# Side-chain swaps in an antibody against an IS3 family transposase

The target is an IS3 family transposase from Enterobacterales, or possibly one domain of it. The site of interest is a largely helical surface with a few loop residues, where hydrophobic side chains mix with polar and positively charged ones.

Target sequence: MSGKRYSEEFKEDAVRQVIADKLSVPATAAKLGITTHSLYSWIKKAGKGSSSSKPDAEISQLKKALERITDERDALKKAEAYFIARSE

Starting antibody Fv: VH: QVQLQQSGPRLVRPSQTLSLTCAISGDSITSTSATWSWIRQSPSRGLEWLGRTYYYERFHNDYAVSVKSRITVNPDTSRNQFTLQLNSVTPEDTALYYCARLFLLEYSPVFDYWGQGTLVTVSS VL: QSALTQPASVSGSPGQSITISCTGTSSNIGGDDFVSWYQQHPDKAPKVLLYDVNKRPSGVSSRFSGSKSGNTASLTISGLQAEDQADYHCSSLDSNGFDVFGGGTKLTVL

Folding the sequences together gives this model.
């Protein structure tokens, strides 16, 4: 009778309750009135999809940090080279 | 670290009730991220999942079809343990009984912690 | 008897590779990639060996690998060692989301 077709938003919320809120799959399925099989399937699908989305954001943040660290290292190397040249 | 310690009688007569207890340390029976199961092992059937209990606002249970009419799993929050009861046993219920935790490991359900096992013999 | 079919026993010599099969149906093995393998030494509880068909938990040797094709999953052990002598169990989820297991395979290292 109920729940044959679920929106992507509903699926994402169900997955979030398991992954982010640390609720077990059987508990989440019971709470939402869905089968554990469906929820396991959605979690597996989200793990594959979220790896592309989540790593992109994480990669962007890491690139920014790397750029900053690289600039600091280069500045320190220039300072080191300057002081070595003057000590001769 | 999670540890599961089993206890209970090792000999049960036909038609009586098998009762085993699994005490949990290092985790809580009310953990909403874990599922607590009973699994048994016999030479003829290998490993066989029997049932589980899990907590969300209250305890819920699921049981394997093969034993559904005879099984009860009872959580006990005050002792942080859960008990297996299997009614009306026959010699076919002779097996090595394990309790185990089901947990998501990188999006996959696995039994990551097991009790030590209890060999229960059903014999007159 | 068991929901998943495994050979009862396999054997191999040290240094060889062996493969253990686990065959189910489209409603379990064939329906998703929630396939796990458990290693069980004598008088010990099973221990997670592989999950998600081919992923290894921390501490599991890369000599253990897994694959799946259709309704059959496979565990491969390369560079066989004496310590690998154990029982091996496959598992999957059925259409209700409940765990189902194979009958187990006894590996003998010759």
């Amino acid at each position: 009778m109920s729940g044959k077709r679920y929106s992507e938003e509903f699926k994402e919320d169900a997955v979030r309750q398991v992954i982010a809120d640390k609720l077990s799959v059987p508990a989440t399925a019971a709470k939402l009135g869905i089968t554990t099989h469906s929820l396991y399937s959605w979690i597996k699908k989200a793990g594959k999809g979220s790896s592309s989305s989540k790593p992109d954001a994480e990669i962007s943040q890491l690139k920014k940090a790397l750029e900053r660290i690289t600039d600091e290292r280069d500045a320190l190397k220039k300072a080191e080279a300057y002081f070595i040249a003057r000590s001769e | 670290q999670v540890q599961l310690q089993q206890s209970g009688p090792r000999l049960v007569r036909p038609s009586q009730t098998l009762s085993l207890t699994c005490a949990i340390s290092g985790d809580s029976i009310t953990s909403t991220s874990a599922t607590w199961s009973w699994i048994r092992q016999s030479p003829s059937r290998g490993l066989e999942w029997l049932g589980r209990t899990y907590y969300y606002e209250r305890f819920h249970n699921d049981y394997a079809v093969s034993v559904k009419s005879r099984i009860t799993v009872n959580p006990d929050t005050s002792r942080n343990q859960f008990t297996l009861q299997l009614n009306s046993v026959t010699p076919e219920d002779t097996a090595l009984y394990y309790c185990a935790r089901l947990f998501l490991l990188e999006y996959s359900p696995v039994f990551d912690y097991w009790g030590q096992g209890t060999l229960v013999t059903v014999s007159s | 008897q068991s929901a998943l079919t495994q050979p009862a026993s396999v054997s191999g010599s040290p240094g060889q590779s062996i493969t253990i099969s686990c065959t189910g149906t489209s409603s379990n093995i064939g329906g998703d990639d929630f396939v796990s393998w458990y290693q069980q030494h004598p008088d010990k509880a099973p221990k997670v060996l592989l999950y998600d068909v081919n992923k290894r938990p921390s501490g599991v040797s890369s000599r253990f690998s897994g694959s799946k094709s259709g309704n059959t999953a496979s565990l491969t052990i390369s560079g066989l060692q004496a310590e690998d002598q154990a029982d091996y169990h496959c598992s999957s989820l059925d259409s209700n989301g409940f765990d189902v297991f194979g009958g187990g395979t006894k590996l003998t290292v010759l």

All structures here are computed, and the effect of each swap is judged from how a model rates the predicted interface, so nothing is measured. Antibody residues are marked VH (heavy) or VL (light) and numbered sequentially along each chain, without a standard antibody scheme. Each design is built on, and compared with, the best so far: the incumbent. The first incumbent is the starting Fv, which has no reliable placement on the target.

1. What does VL F34V do? It shrinks an aromatic residue in CDR-L1 whose contacts cannot be assigned in the starting complex. Predicted binding is essentially unchanged, and the starting Fv remains the incumbent. The placement is still uncertain with valine, so the tie says little about what this position prefers.

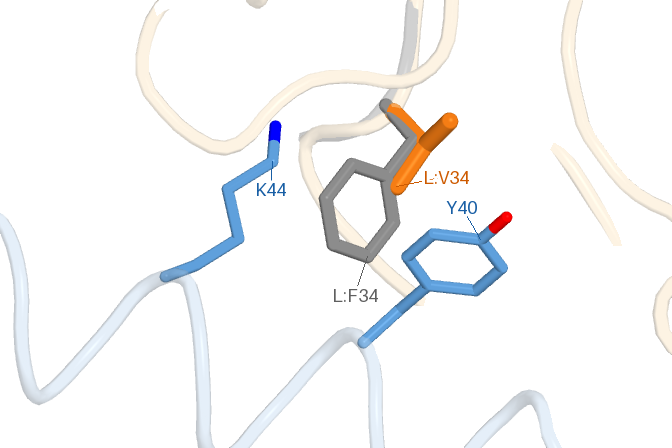
VL F34V near target Y40 and K44, with the old binder overlaid on the new pose, the old side chain in gray, the new one in orange and target residues in blue. The close-ups each come from a single predicted structure, whose polar contacts are dashed; the description keeps to bonds found in a majority of the models.

2. How does VH L104F + VL N96Q fare? Both swaps enlarge a side chain, in CDR-H3 and CDR-L3 respectively, and neither old residue has a known partner. The pair is computed to be unfavorable and is dropped. No dependable pose emerges to explain why, and either swap could be responsible.

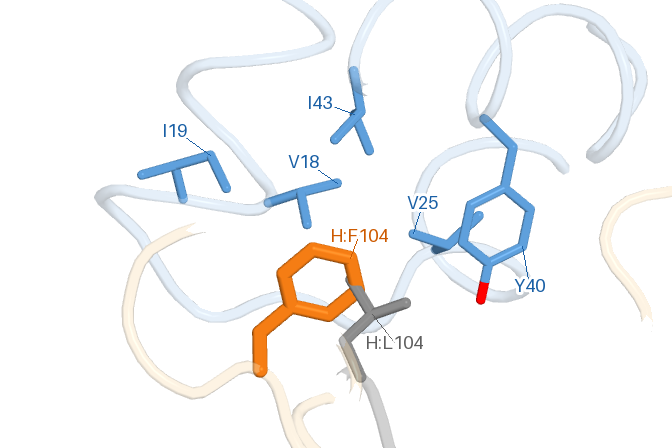
VH L104F with target V18, I19, V25, Y40 and I43.

3. What happens with VH Y54E + VL F34N? Aromatic residues in CDR-H2 and CDR-L1, both with undefined contacts, become smaller and more polar. Predicted binding is reduced, so the incumbent stays. Losing two rings may remove useful packing surface, but the complex is too uncertain to show it.

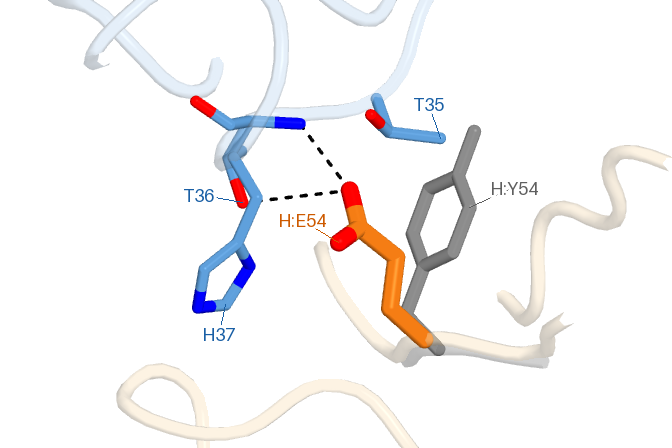
VH Y54E with target T35, T36 and H37, the old binder overlaid on the new pose.

4. What comes of VL G97F? This puts a large ring in place of a CDR-L3 glycine with no established contacts. The swap is predicted to be harmful and is set aside. The pose stays unresolved. Glycine allows backbone shapes that other residues resist, so the loop may need that freedom, though this is only a guess.

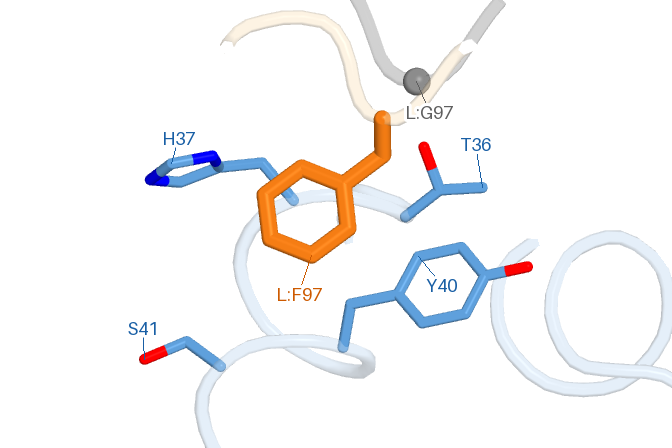
VL G97F alongside target T36, H37, Y40 and S41.

5. How does VH Y54R compare? The CDR-H2 tyrosine, its partners still unknown, now takes a positive charge in a single swap. The result is a predicted loss, and tyrosine stays. There are no trustworthy contacts to interpret. Both designs with a charge here fall behind, which would fit a preference for the ring, but only this one isolates the position.

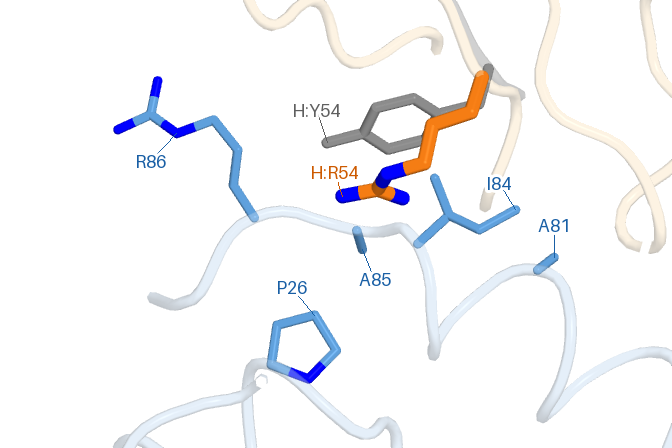
VH Y54R with target P26, A81, I84, A85 and R86, the old binder superposed on the new pose.

6. What is the effect of VH L104K + VL G97S? A CDR-H3 leucine becomes charged and the CDR-L3 glycine gains a small polar side chain, with no contacts known for either beforehand. Together they are predicted to destabilize the complex, and neither is kept. The docking remains doubtful, so the cost cannot be traced to a contact or divided between the swaps.

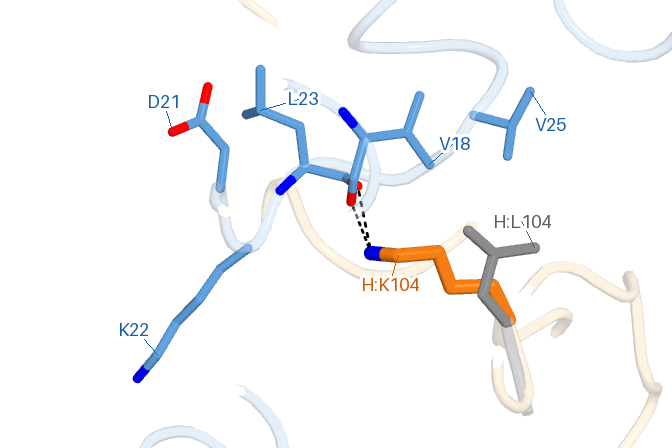
VH L104K with target V18, D21, K22, L23 and V25, the old binder overlaid on the new pose.

7. What about VL S95Q? It lengthens a polar CDR-L3 residue whose neighbors on the target are undetermined. The swap is predicted to be harmless but brings no clear benefit, so the starting Fv holds its place. The antibody still lacks a credible position on the target.

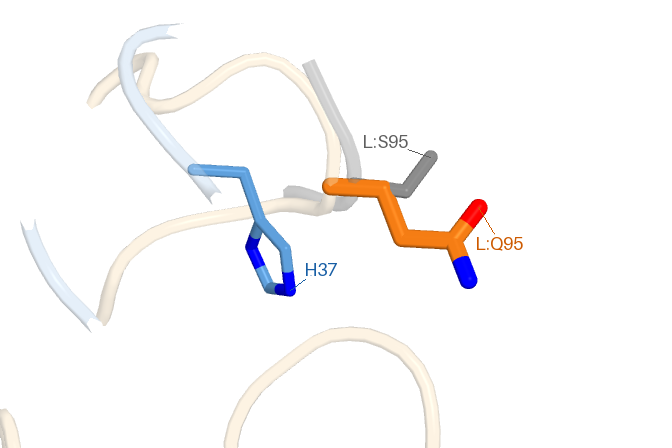
VL S95Q shown with target H37.

8. What does VH P109E change? A CDR-H3 proline with no assignable contacts becomes a flexible, acidic glutamate. Predicted binding is improved, and this design becomes the incumbent. The complex now has a well-defined pose, in which VH E109 lies against target V25 and hydrogen bonds both to its backbone and to target Y40. Proline's side chain can make neither bond, so these links probably help anchor the loop. Freeing the backbone from proline's ring may also contribute.

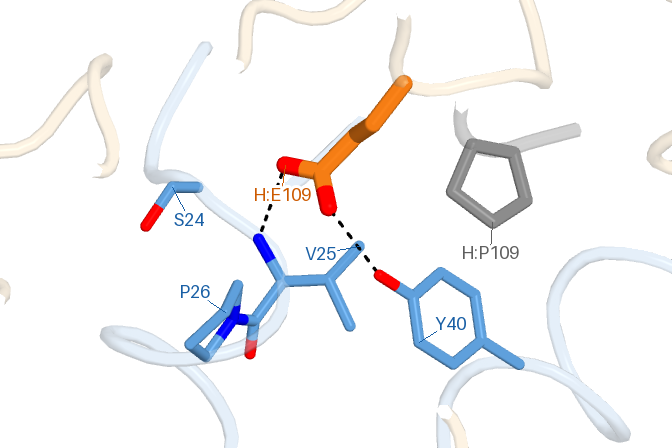
VH P109E among target S24, V25, P26 and Y40.

9. How does VH A34S fare? This CDR-H1 alanine only grazes target S24. The swap is a predicted gain and is carried forward. Serine makes the same marginal contact, so the contacts do not explain the improvement.

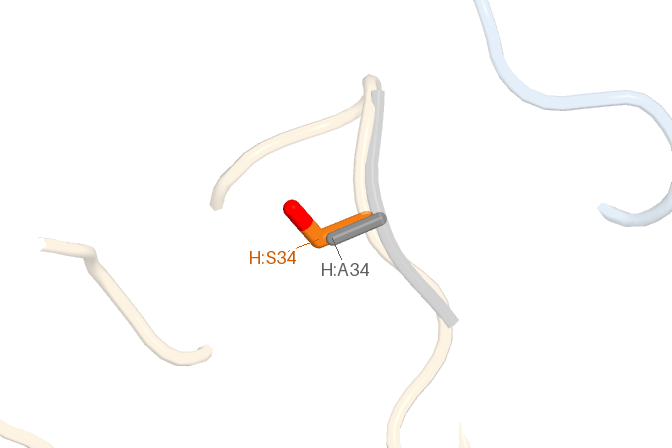
VH A34S, with the old binder overlaid on the new pose and no target residue near enough to draw.

10. What happens with VH H60M + VL F34Y? The CDR-H2 histidine rests on target A30, while the CDR-L1 phenylalanine sits against target Y40 and K44. The pair is computed to be favorable and gives a new incumbent. VH M60 still meets target A30, and VL Y34 keeps the ring's packing while adding hydrogen bonds to the backbone of target Y40 and K44. Elsewhere, VH Y107 gains a hydrogen bond to target S50 and VL D32 reaches target S41, while VH T35 eases away from target P26. The new hydroxyl is a plausible cause, but methionine may also suit the nonpolar alanine, and neither swap is tested alone.

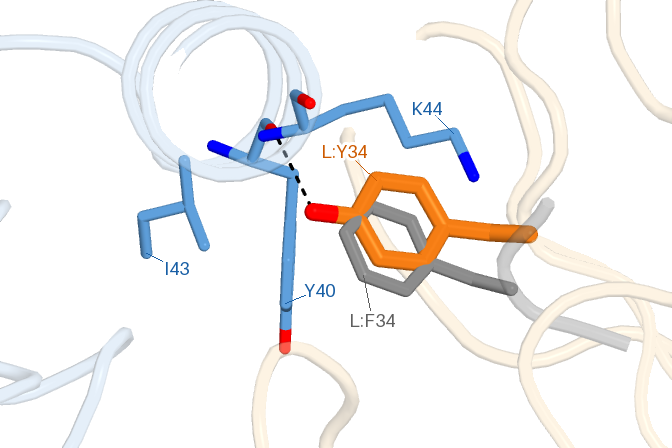
VL F34Y beside target Y40, I43 and K44.

11. What comes of VL D32Q + VL D52Y? The first aspartate, in CDR-L1, contacts target S41, and the second, in CDR-L2, forms a salt bridge with target K44. Predicted binding is sharply reduced, so both aspartates stay. VL Q32 only brushes target K44, VL Y52 skims target K44, G47 and K48, and VH E109 loses its packing against target Y40. Removing two negative charges near these lysines, and the salt bridge with them, is the likely problem, although each swap's share is unknown.

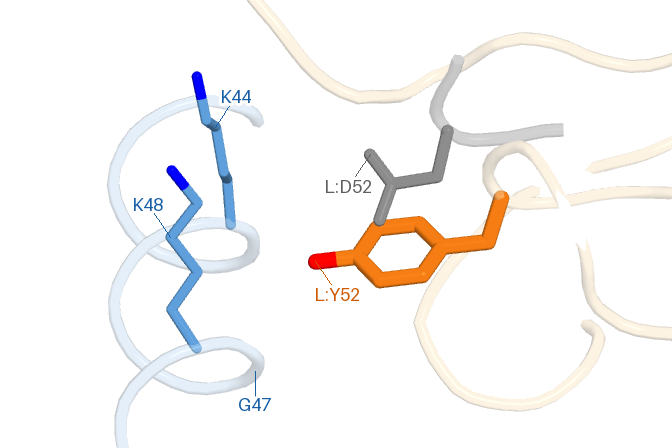
VL D52Y with target K44, G47 and K48.

12. How does VH E109L compare? The glutamate lies against target V25 and Y40, hydrogen bonding to the backbone of the first and to the second. The swap is predicted to destabilize the complex and is not kept. Leucine touches both residues but makes neither bond. The pose shifts, VH L104 loses its contacts with target V18 and I19, and VH Y107 loses its bond to target S50. Glutamate outranks both proline and leucine, which suggests that its polar tip holds the loop in a way packing alone cannot.

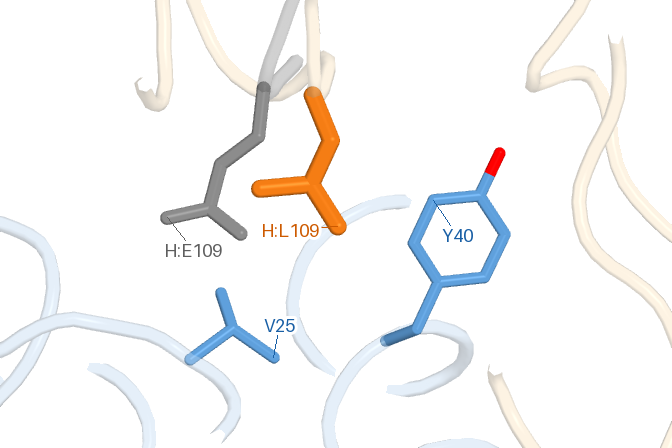
VH E109L with target V25 and Y40, the old binder superposed on the new pose.

13. What does VH Y107V do? This CDR-H3 tyrosine spans target I19, I43, G47 and S50, and hydrogen bonds to the serine. The outcome is a large predicted loss, leaving the incumbent in place. With valine, the antibody can no longer be placed reliably. A short, branched side chain probably cannot cover the same patch, and it has no hydroxyl to offer.

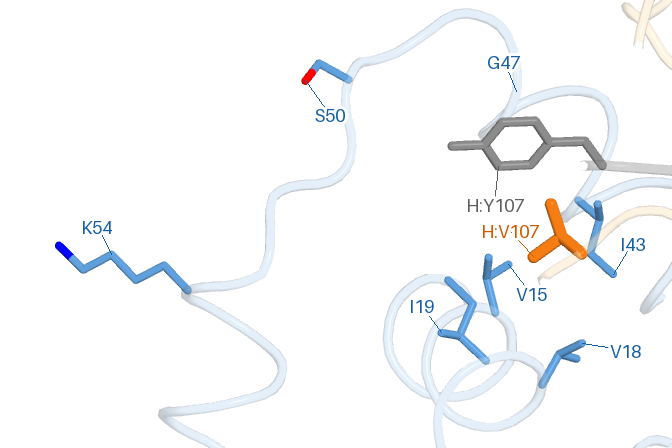
VH Y107V with target residues including I19, I43, G47 and S50.

14. What is the effect of VH T35D? The CDR-H1 threonine makes only glancing contact with target S24 and P26. The swap is computed to be strongly unfavorable, and threonine stays. The pose becomes uncertain, and such slight contacts do not account for so large an effect. One possibility is that aspartate puts an unpaired charge in a sheltered spot.

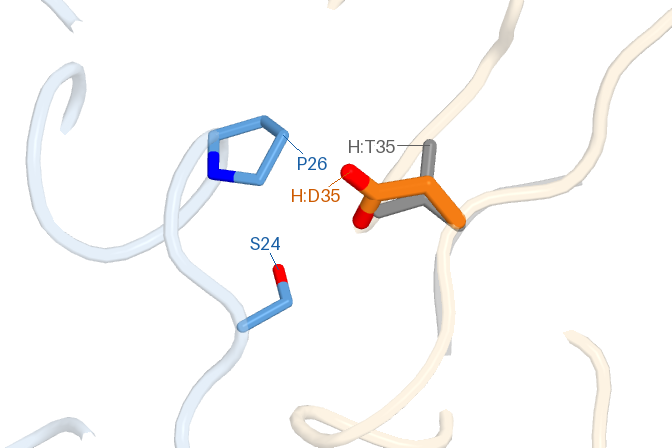
VH T35D near target S24 and P26, the variant overlaid on the earlier design's pose.

15. What about VH R52W? The CDR-H2 arginine leans on target P26. Tryptophan is predicted to be very harmful and is rejected. It still contacts that proline, and the contact lost elsewhere, between VL D32 and target S41, hardly explains the size of the drop. The rigid, bulky ring may fit poorly among the neighboring antibody loops.

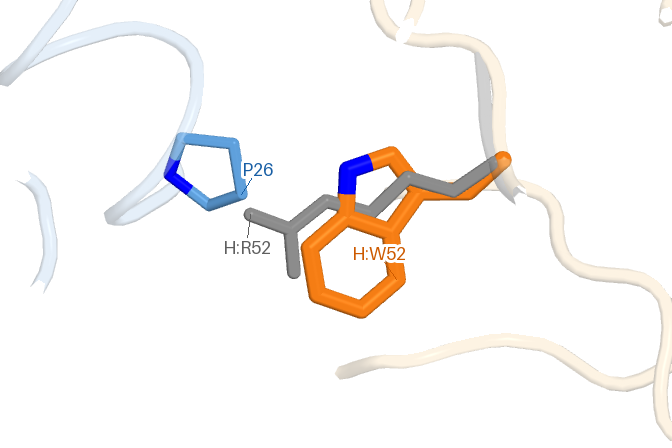
VH R52W with target P26, the old binder overlaid on the new pose.

16. How does VH L102D fare? This CDR-H3 leucine is just within reach of target Y40. Predicted binding is greatly reduced, and the incumbent stands. No reliable pose remains, which the old contact does little to explain. The leucine may support the loop's shape from within, a role that a charged aspartate would fill badly.

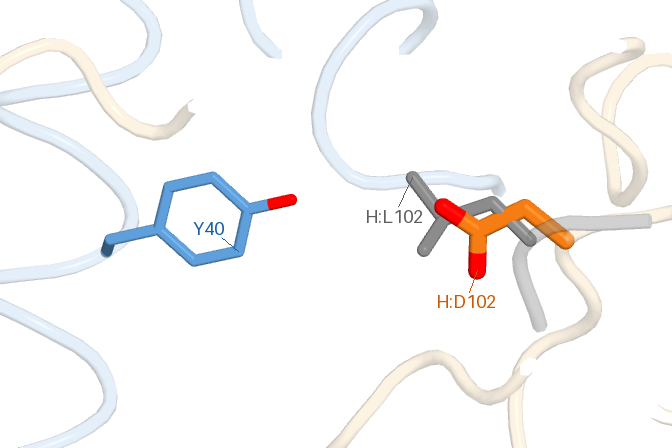
VH L102D shown with target Y40.

The best design overall is design 10, which carries VH A34S + VH H60M + VH P109E + VL F34Y. Its predicted binding is greatly improved over the start, and its interface is modelled with confidence.

Its sequence: VH: QVQLQQSGPRLVRPSQTLSLTCAISGDSITSTSSTWSWIRQSPSRGLEWLGRTYYYERFMNDYAVSVKSRITVNPDTSRNQFTLQLNSVTPEDTALYYCARLFLLEYSEVFDYWGQGTLVTVSS VL: QSALTQPASVSGSPGQSITISCTGTSSNIGGDDYVSWYQQHPDKAPKVLLYDVNKRPSGVSSRFSGSKSGNTASLTISGLQAEDQADYHCSSLDSNGFDVFGGGTKLTVL

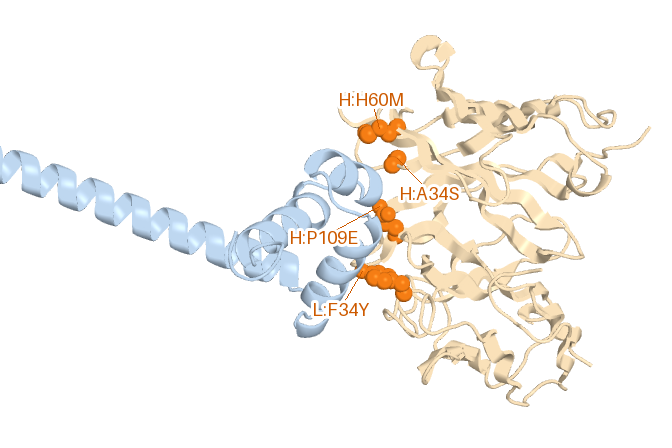
The whole complex, with the target in pale blue, the binder in pale orange and the side chains that differ from the start as orange spheres.

So what does this target want from a binder? The predictions favor a CDR-H3 that combines hydrophobic coverage with well-placed hydrogen bonds. Glutamate at VH 109 links the target's V25 backbone and Y40. Tyrosine at VH 107 covers the patch around target I19 and I43 while bonding to target S50, and leucine at VH 104 meets target V18 and I19.

Around target Y40 and K44, the predictions favor an aromatic residue with acidic neighbors: tyrosine at VL 34 for packing and backbone hydrogen bonds, aspartate at VL 52 for the salt bridge, and aspartate at VL 32 beside target S41. Those preferences come from paired swaps, so they are less certain individually. CDR-H2 covers target P26, A27 and A30 with arginine at VH 52, tyrosine at VH 54 and methionine at VH 60. Serine is preferred to alanine at VH 34, for no visible reason.

The predictions argue against trading the polar tip of VH E109 for plain hydrocarbon, shrinking VH Y107, or removing the acids at VL 32 and VL 52 together. They also disfavor tryptophan at VH 52 and, in the starting Fv, arginine at VH 54 and phenylalanine at VL 97. Aspartate at VH 35 or VH 102 brings a large predicted loss, so a residue that scarcely meets the target is not necessarily free to change.